The binding site on the saposin B-type domain of procardosin-B, from Cynara cardunculus, posed a problem of mixed chemistry. Its largely helical surface placed methionine, leucine and tyrosine side chains beside polar amides and charged lysines, so an antibody Fv had to cover nonpolar patches while accommodating their hydrophilic neighbours.

Target sequence: VLNQQCKTLVGQYGKNMIQMLTSEVQPDKICSHMKLCTFDGAHDVRSMIESVVDKNNDKSSGGEICTFCEMALVRMQNEIKRNETEDNIINHVNEVCDQLPTS

Starting Fv: VH: QVQLVQSGAEVKKPGSSVKVSCKASGYTFTVFAISWVRQAPGQGLEYLGIIFLFNGRINYNEKFKGRVTITADKSTSTAYMELSSLRSEDTAVYYCARRPLIDSDSDDSNYVWGQGTMVTVSS VL: DVVMTQSPLSLPVTLGQPASISCRSSQSVDDGYGFHYLYWFQQRPGQSPRRLIYEASNRDSGVPDRFSGSGSGTDFTLKISRVEAEDVGVYYCMQDLQYPYTFGQGTKLEIK

Predicted complex (target, then binder):
């Protein structure tokens, strides 16, 4: 399940993620922008925390998805620094997705 | 051809509930969000809430706390919004809209609105 | 809640002339990391809304280049360089930085 979710996300947004990284947006900010991470940034931290806790009975899925998003983007960022092509970066992140649980 | 097709118009009595469906097609349902917005006759747009299908998170407008329930069925690519304890001021057109996680000018990552569902609450 | 205030609320325009709509937010809709959480929608009479502008200044697919968005922080503007008959409708700004997401009151554009 998580493996398939990972590949679907990268398939839909991978090029946009790479473009943001090329524009020097940091991985954690990209994941927060995508609403995959709850973040204690410049907005109302109290309201944000209450909303997540009150509405999310399965906080483990939120945390795991957030951590995965950041790790995938760090991998993309490192490959951009190594001058990899966009297509290769997406393929390599898909290989990272294959390492995730299928259940 | 991305589409959001909503259920038909409803006439309801005060105190009852209404459940509006929003069937999505032409795209990968689970990597977008579905928002719900209403518009009273001659009035502006008002946000009800949003469901992020990727992680299942839902945020409601507190104005409607306890009256709005947003759900989705991934197997049918259908989102639902249920409004309970209806009053005459709930008479409005109810819209669903697809929101991407990252905006772009690509057709596969833009905003798409359903056709709207008129809900009339009268005694 | 972030209050979005549009001006003017009624905008009669002669065909071919420019139009300008202001949207002001009660607090910044920028996240401090380069994202502008400000959108413009058009609602033609009897139709569902249609997105025109995302992230303050980017035109959506299929939106004519006579539409342009600008601004940052709390002050945003939608401009139509030459109004055409098909531009009649109500224009809304929206922020989705802070929950609940909120819309401006709408600006009704009419041909005079």
């Amino acid at each position: 399940v998580l493996n398939q979710q990972c590949k679907t996300l990268v398939g839909q947004y991978g090029k946009n993620m790479i473009q943001m990284l090329t524009s020097e947006v940091q991985p954690d900010k990209i994941c927060s922008h995508m609403k995959l991470c709850t973040f204690d940034g410049a907005h109302d931290v109290r309201s944000m925390i209450e909303s997540v806790v009150d509405k999310n009975n399965d906080k483990s899925s939120g945390g795991e998805i957030c951590t995965f998003c950041e790790m995938a983007l760090v991998r993309m960022q490192n490959e951009i620094k190594r001058n990899e092509t966009e297509d290769n970066i997406i393929n390599h992140v898909n290989e990272v997705c294959d390492q995730l649980p299928t259940s | 051809q991305v589409q959001l097709v909503q259920s038909g118009a409803e006439v309801k009595k005060p105190g009852s509930s209404v459940k509006v469906s929003c069937k999505a097609s032409g795209y990968t349902f689970t990597v977008f969000a579905i928002s719900w917005v209403r518009q009273a006759p001659g009035q502006g747009l008002e946000y009800l809430g949003i469901i992020f299908l990727f992680n299942g998170r839902i945020n409601y407008n507190e104005k409607f706390k306890g009256r709005v329930t947003i759900t989705a069925d991934k197997s049918t690519s259908t989102a639902y919004m249920e409004l309970s304890s209806l009053r005459s001021e709930d008479t409005a057109v109810y819209y669903c809209a697809r929101r991407p996680l990252i905006d772009s000018d690509s057709d596969d990552s833009n905003y798409v609105w359903g056709q709207g569902t008129m809900v009339t609450v009268s005694s | 809640d972030v209050v979005m205030t549009q001006s003017p609320l009624s905008l009669p325009v002669t065909l071919g002339q420019p139009a300008s709509i202001s949207c002001r937010s009660s607090q910044s809709v920028d996240d401090g990391y380069g994202f502008h959480y400000l959108y413009w929608f058009q609602q033609r009479p009897g139709q569902s809304p249609r997105r025109l502008i995302y992230e303050a200044s980017n035109r959506d697919s299929g939106v004519p280049d006579r539409f342009s968005g600008s601004g940052s922080g709390t002050d945003f503007t939608l401009k139509i360089s030459r109004v055409e008959a098909e531009d009649v409708g109500v224009y809304y700004c929206m922020q989705d930085l802070q929950y609940p997401y909120t819309f401006g009151q709408g600006t009704k554009l009419e041909i005079k």

All structures and binding outcomes described here were predicted computationally rather than measured. Numbering is sequential along each chain; binder residues are labelled VH or VL, and unlabelled residues belong to the target.

## Candidate 1

The first candidate combined VH Asn59→Ser, VL Tyr33→Gln and VL Leu97→Lys. VL Tyr33 had rested against Lys29 and VL Leu97 had grazed Lys35, while VH Asn59 had no stable contact. Predicted affinity was essentially unchanged, and the starting design was retained.

In a shifted pose, VL Gln33 still met Lys29, while VH Ser59 brushed Ser47 and VL Lys97 brushed Asp40. New contacts from VH CDR2 may have offset a lost hydrogen bond to Gln5.

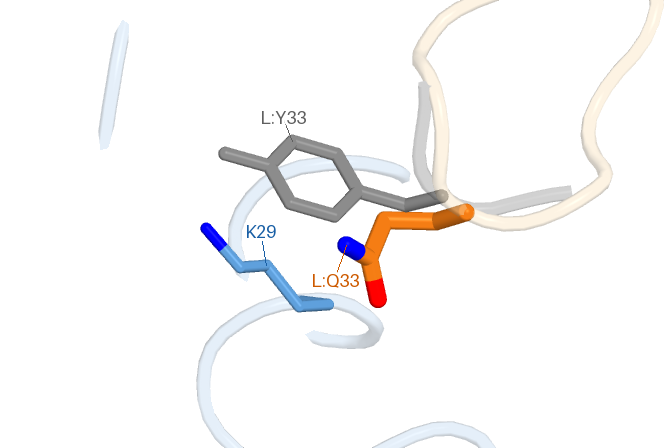
VL Tyr33→Gln near Lys29, with the old binder laid onto the new pose (old side chain gray, new orange, target blue). Here and below, any dashes link polar atoms that lie close in one sampled model; the description keeps to bonds found in a majority of the models.

## Candidate 2

VH Thr30→Tyr, VH Leu101→Ile and VL Glu55→His were tested together. VH Leu101 had packed against Tyr13 and Met34, whereas VH Thr30 and VL Glu55 had only skimmed Thr8 and His33, respectively. The candidate was predicted to bind far worse and was dropped.

No reliable pose emerged. Branching next to the backbone at VH 101 may have disturbed its main-chain hydrogen bond to Tyr13, but no mutation was isolated.

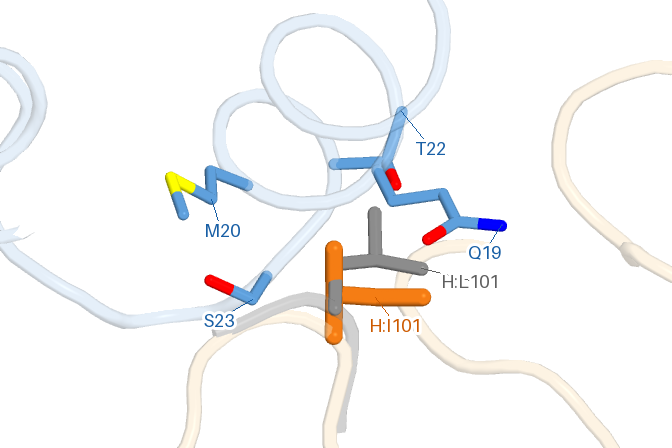
VH Leu101→Ile with Gln19, Met20, Thr22 and Ser23, the old binder overlaid on the new pose.

## Candidate 3

VH Ile102→Ala was paired with VL Tyr99→Ser. The isoleucine had sat among Tyr13, Asn16, Met20 and Met34; the tyrosine had no steady target partner. Predicted affinity decreased sharply, so neither mutation was kept.

The complex could not be modelled with confidence. Alanine probably left a nonpolar patch underfilled, although an indirect effect of the VL mutation remained possible.

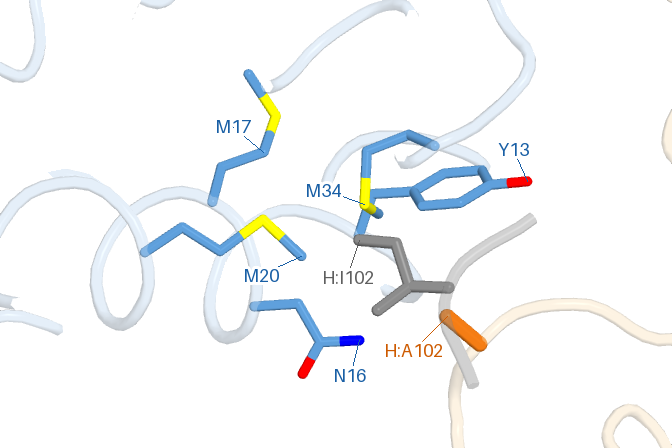
VH Ile102→Ala among Tyr13, Asn16, Met17, Met20 and Met34.

## Candidate 4

This candidate carried VH Phe32→Met, VH Phe54→Val and VH Asn59→Glu. VH Phe32 had contacted Gln12, VH Phe54 had covered Gln5, Leu9, Leu36 and Ile65, and VH Asn59 had been unengaged. Binding was predicted to stay about the same, leaving the starting design in place.

The pose shifted. VH Val54 kept Leu9, Ile65 and the backbone bond to Gln5, while VH Met32 and VH Glu59 made only glancing contacts. Gains by neighbouring residues possibly balanced the reduced packing.

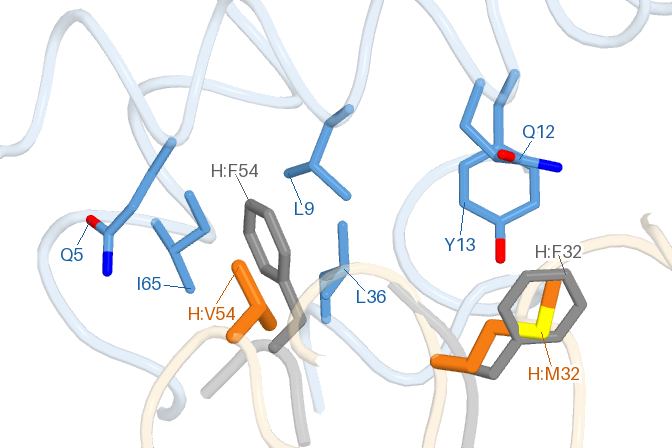
VH Phe54→Val and VH Phe32→Met with Gln5, Leu9, Gln12, Tyr13, Leu36 and Ile65.

## Candidate 5

VH Phe54→Leu, VH Ser109→Asn and VL Tyr99→His came next. VH Phe54 had occupied the patch around Leu9 and Ile65, VH Ser109 had hydrogen-bonded to Gln12, and VL Tyr99 had made no lasting contact. The set was predicted to strengthen binding and became the best design so far.

VH Leu54 preserved the phenylalanine's contacts, and VL His99 remained unengaged. VH Asn109 hydrogen-bonded to both Gln12 and Asn16 and lay against Tyr13, while VH Arg57 gained a bond to the Lys35 backbone. The longer reach of the amide plausibly contributed, though it was not tested alone.

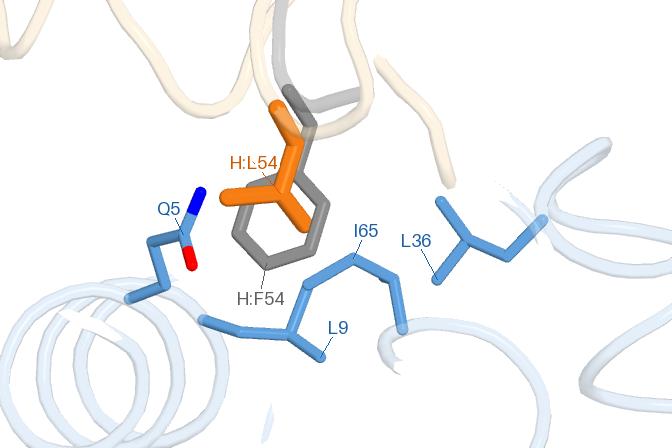
VH Phe54→Leu beside Gln5, Leu9, Leu36 and Ile65.

## Candidate 6

The mutations were VH Phe32→Tyr, VH Leu54→Phe and VH Asn55→Glu. VH Phe32 had leaned on Gln12, VH Leu54 had engaged Gln5, Leu9, Leu36 and Ile65, and VH Asn55 had grazed Lys35, Leu36 and Ile65. Together they were expected to hurt and were discarded.

VH Tyr32 hydrogen-bonded to Gln12, and VH Glu55 to Ser61 and Gly62. However, VH Phe54 lacked the Gln5 and Leu9 contacts, and VH Val31 traded packing on Gln12 and Tyr13 for Leu9. The new polar bonds apparently did not repay those losses.

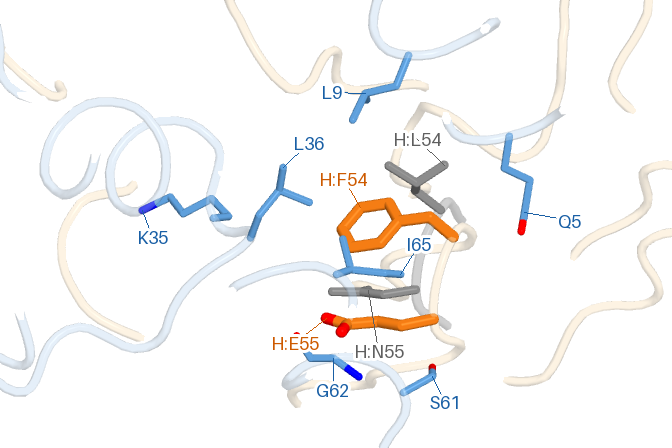
VH Leu54→Phe and VH Asn55→Glu with Gln5, Leu9, Leu36, Ser61, Gly62 and Ile65.

## Candidate 7

VH Asn55→Lys, VH Arg57→Lys and VH Asn109→Ser altered, respectively, a light contact around Lys35, a hydrogen bond to its backbone, and the bonds to Gln12 and Asn16. The combination was predicted to diminish binding severely and was rejected.

No dependable pose was available to explain this. Added positive charge near Lys35 and removal of the VH 109 amide were both possible causes.

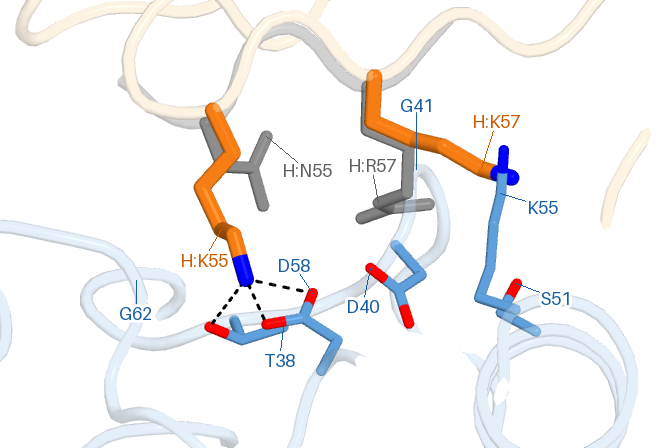
VH Asn55→Lys and VH Arg57→Lys with target Thr38, Asp40, Ser51, Lys55 and Asp58, the old binder overlaid on the new pose.

## Candidate 8

VH Leu101→Trp and VL Glu55→Tyr introduced two aromatic rings. The leucine had fitted against Tyr13, Met34 and Leu36, and the glutamate had hydrogen-bonded to His33. A large decrease in predicted affinity followed, and the fifth candidate remained the best design so far.

The binder's placement was uncertain. Tryptophan may have been too bulky, or the bond to His33 may have been missed.

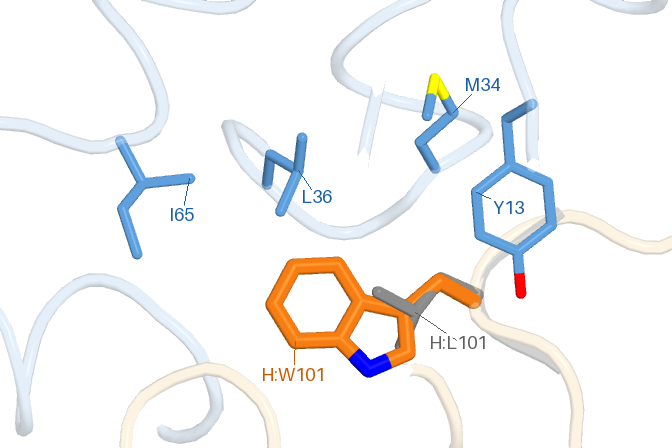
VH Leu101→Trp with Tyr13, Met34, Leu36 and Ile65, the old binder overlaid on the new pose.

## Candidate 9

VH Ile102→Leu was combined with VL Tyr33→Phe. The isoleucine had contacted Tyr13, Asn16, Met20 and Met34, while the tyrosine had both packed against and hydrogen-bonded to Lys29. The pair was predicted to weaken binding greatly and was not adopted.

Without a trustworthy pose, the effect of reshaping VH 102 could not be separated from that of removing the tyrosine hydroxyl.

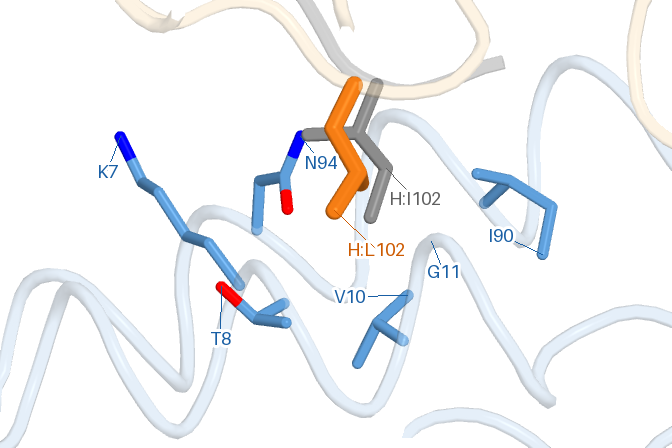
VH Ile102→Leu with Lys7, Thr8, Val10, Gly11, Ile90 and Asn94, the old binder overlaid on the new pose.

## Candidate 10

This candidate contained VH Val31→Ser, VH Leu101→Phe and VL Tyr37→Thr. VH Val31 had lain across Thr8, Gln12 and Tyr13, VH Leu101 had met Tyr13, Met34 and Leu36, and VL Tyr37 had held His33 through packing and a hydrogen bond. It was predicted to bind worse and was set aside.

VH Phe101 kept the leucine's contacts. VH Ser31 gained a bond to Gln12 but covered less of the helix, VL Thr37 no longer held His33, and VH Leu54 lost Leu9 and Leu36. Thinner packing was a likely explanation.

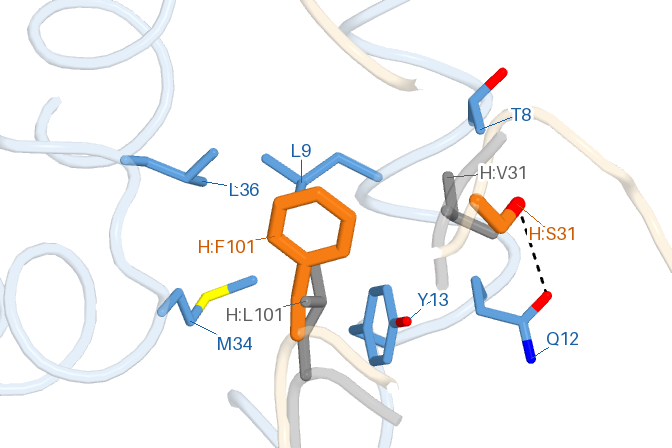
VH Leu101→Phe and VH Val31→Ser with Thr8, Leu9, Gln12, Tyr13, Met34 and Leu36.

## Candidate 11

VH Thr30→Ile accompanied VH Ile102→Leu. The threonine had skimmed Thr8, and the isoleucine had filled the patch between Tyr13, Asn16, Met20 and Met34. Predicted affinity increased slightly, and both mutations were carried forward.

VH Leu102 kept the same partners, VH Ile30 brushed Gln5, and VH Val31 gained Leu9, but hydrogen bonds to Gln5 and Asn16 were lost. These contacts did not clearly explain the gain. Leucine's acceptance here suggested that VL Tyr33→Phe had contributed to the ninth candidate's decline.

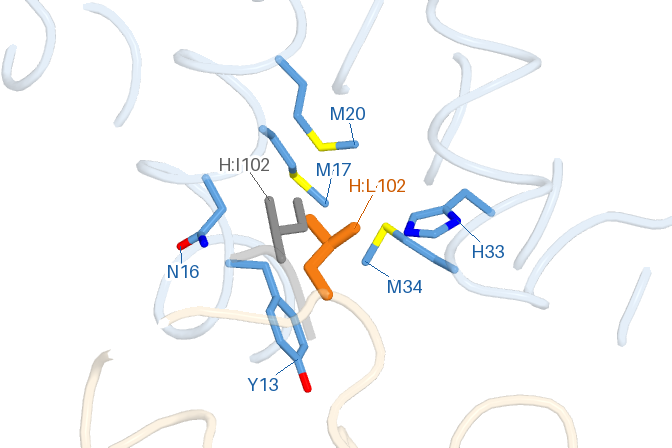
VH Ile102→Leu among Tyr13, Asn16, Met17, Met20, His33 and Met34.

## Candidate 12

The single mutation VH Arg99→Gln replaced a CDR3 residue in marginal contact with Lys35. It was expected to help slightly, giving a new best design so far.

VH Gln99 made no persistent target contact. The benefit therefore probably came from removing a positive charge close to the lysine.

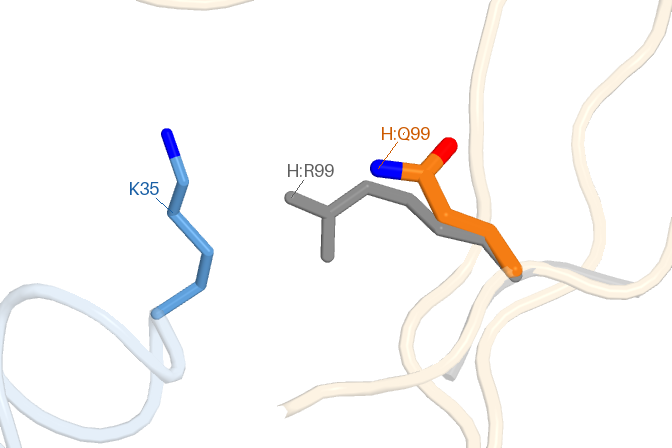
VH Arg99→Gln near Lys35.

## Candidate 13

VH Asn110→Arg changed a CDR3 residue that had no steady target partner. Predicted binding hardly moved, and the mutation was not retained.

VH Arg110 was equally unengaged. Elsewhere, VH Arg57 reached Ile49 and Ser51 while VH Leu54 lost Leu9, changes that may have cancelled.

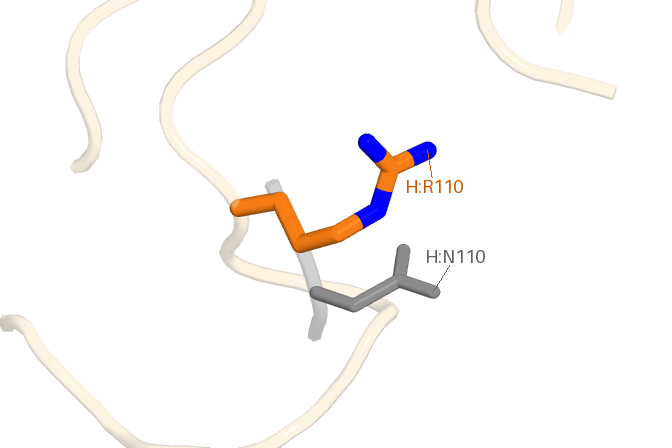
VH Asn110→Arg, with no target residue close enough to be drawn.

## Candidate 14

VH Ala33→Phe, VH Phe52→Leu and VH Ser106→Asp were introduced together. Of the old residues, only VH Phe52 had steadily contacted the target, at Lys35. The combination was predicted to boost binding and was adopted.

VH Phe33 took over the packing against Lys35, VH Leu52 grazed Leu36, and VH Asp106 remained unengaged. VH Leu54 lost Leu36, but VL Asp96 gained a salt bridge to Lys35. Relocating the ring may have let the lysine rest on an aromatic surface while reaching a carboxylate, although no mutation could be credited individually.

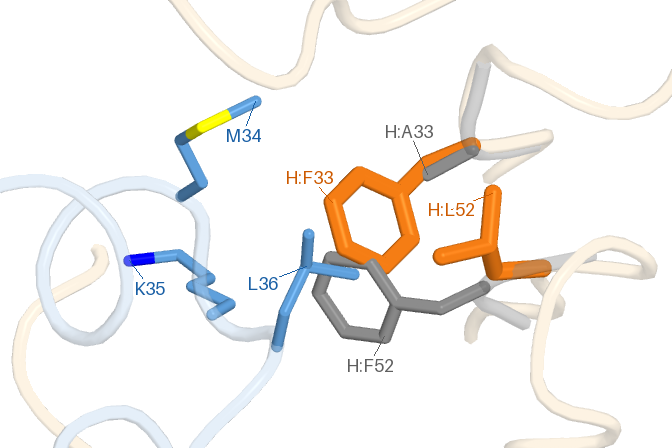
VH Phe52→Leu and VH Ala33→Phe beside Met34, Lys35 and Leu36.

## Final design and site preferences

The fourteenth candidate was the best overall, with a confidently modelled interface, and was predicted to bind far better than the starting Fv. It carried Thr30→Ile, Ala33→Phe, Phe52→Leu, Phe54→Leu, Arg99→Gln, Ile102→Leu, Ser106→Asp and Ser109→Asn in VH, and Tyr99→His in VL.

Final sequence: VH: QVQLVQSGAEVKKPGSSVKVSCKASGYTFIVFFISWVRQAPGQGLEYLGIILLLNGRINYNEKFKGRVTITADKSTSTAYMELSSLRSEDTAVYYCARQPLLDSDDDDNNYVWGQGTMVTVSS VL: DVVMTQSPLSLPVTLGQPASISCRSSQSVDDGYGFHYLYWFQQRPGQSPRRLIYEASNRDSGVPDRFSGSGSGTDFTLKISRVEAEDVGVYYCMQDLQHPYTFGQGTKLEIK

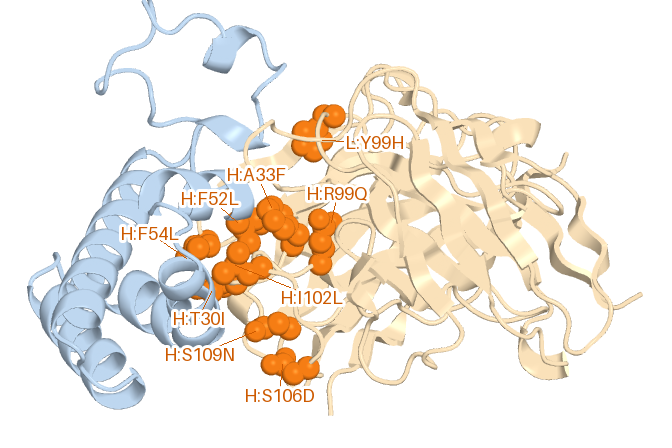
The final complex, with the target pale blue, the binder pale orange and side chains differing from the start as orange spheres.

The predictions favored medium-sized aliphatic side chains on the nonpolar surface: VH Leu101 and VH Leu102 over Tyr13 and Met34, VH Val31 along Thr8, Gln12 and Tyr13, and VH Leu54 against Ile65. Around these, they favored an amide at VH 109 for Gln12 and Asn16, with hydrogen-bonding partners for His33 at VL Tyr37 and VL Glu55. VL Phe35 covered Met20, Val25 and His33 but was never varied. Lys35 was best accommodated by a ring at VH 33, a carboxylate at VL 96 and a neutral residue at VH 99.

Combinations that shrank VH 31, VH 102 or VL 37, replaced VH Leu101, made VL 33 nonpolar or added a charge at VH 55 were disfavored, although those effects were never isolated. Overall, the predictions favored a closely fitted aliphatic centre, polar partners at its rim, and no positive charge facing the Lys35 side-chain amine.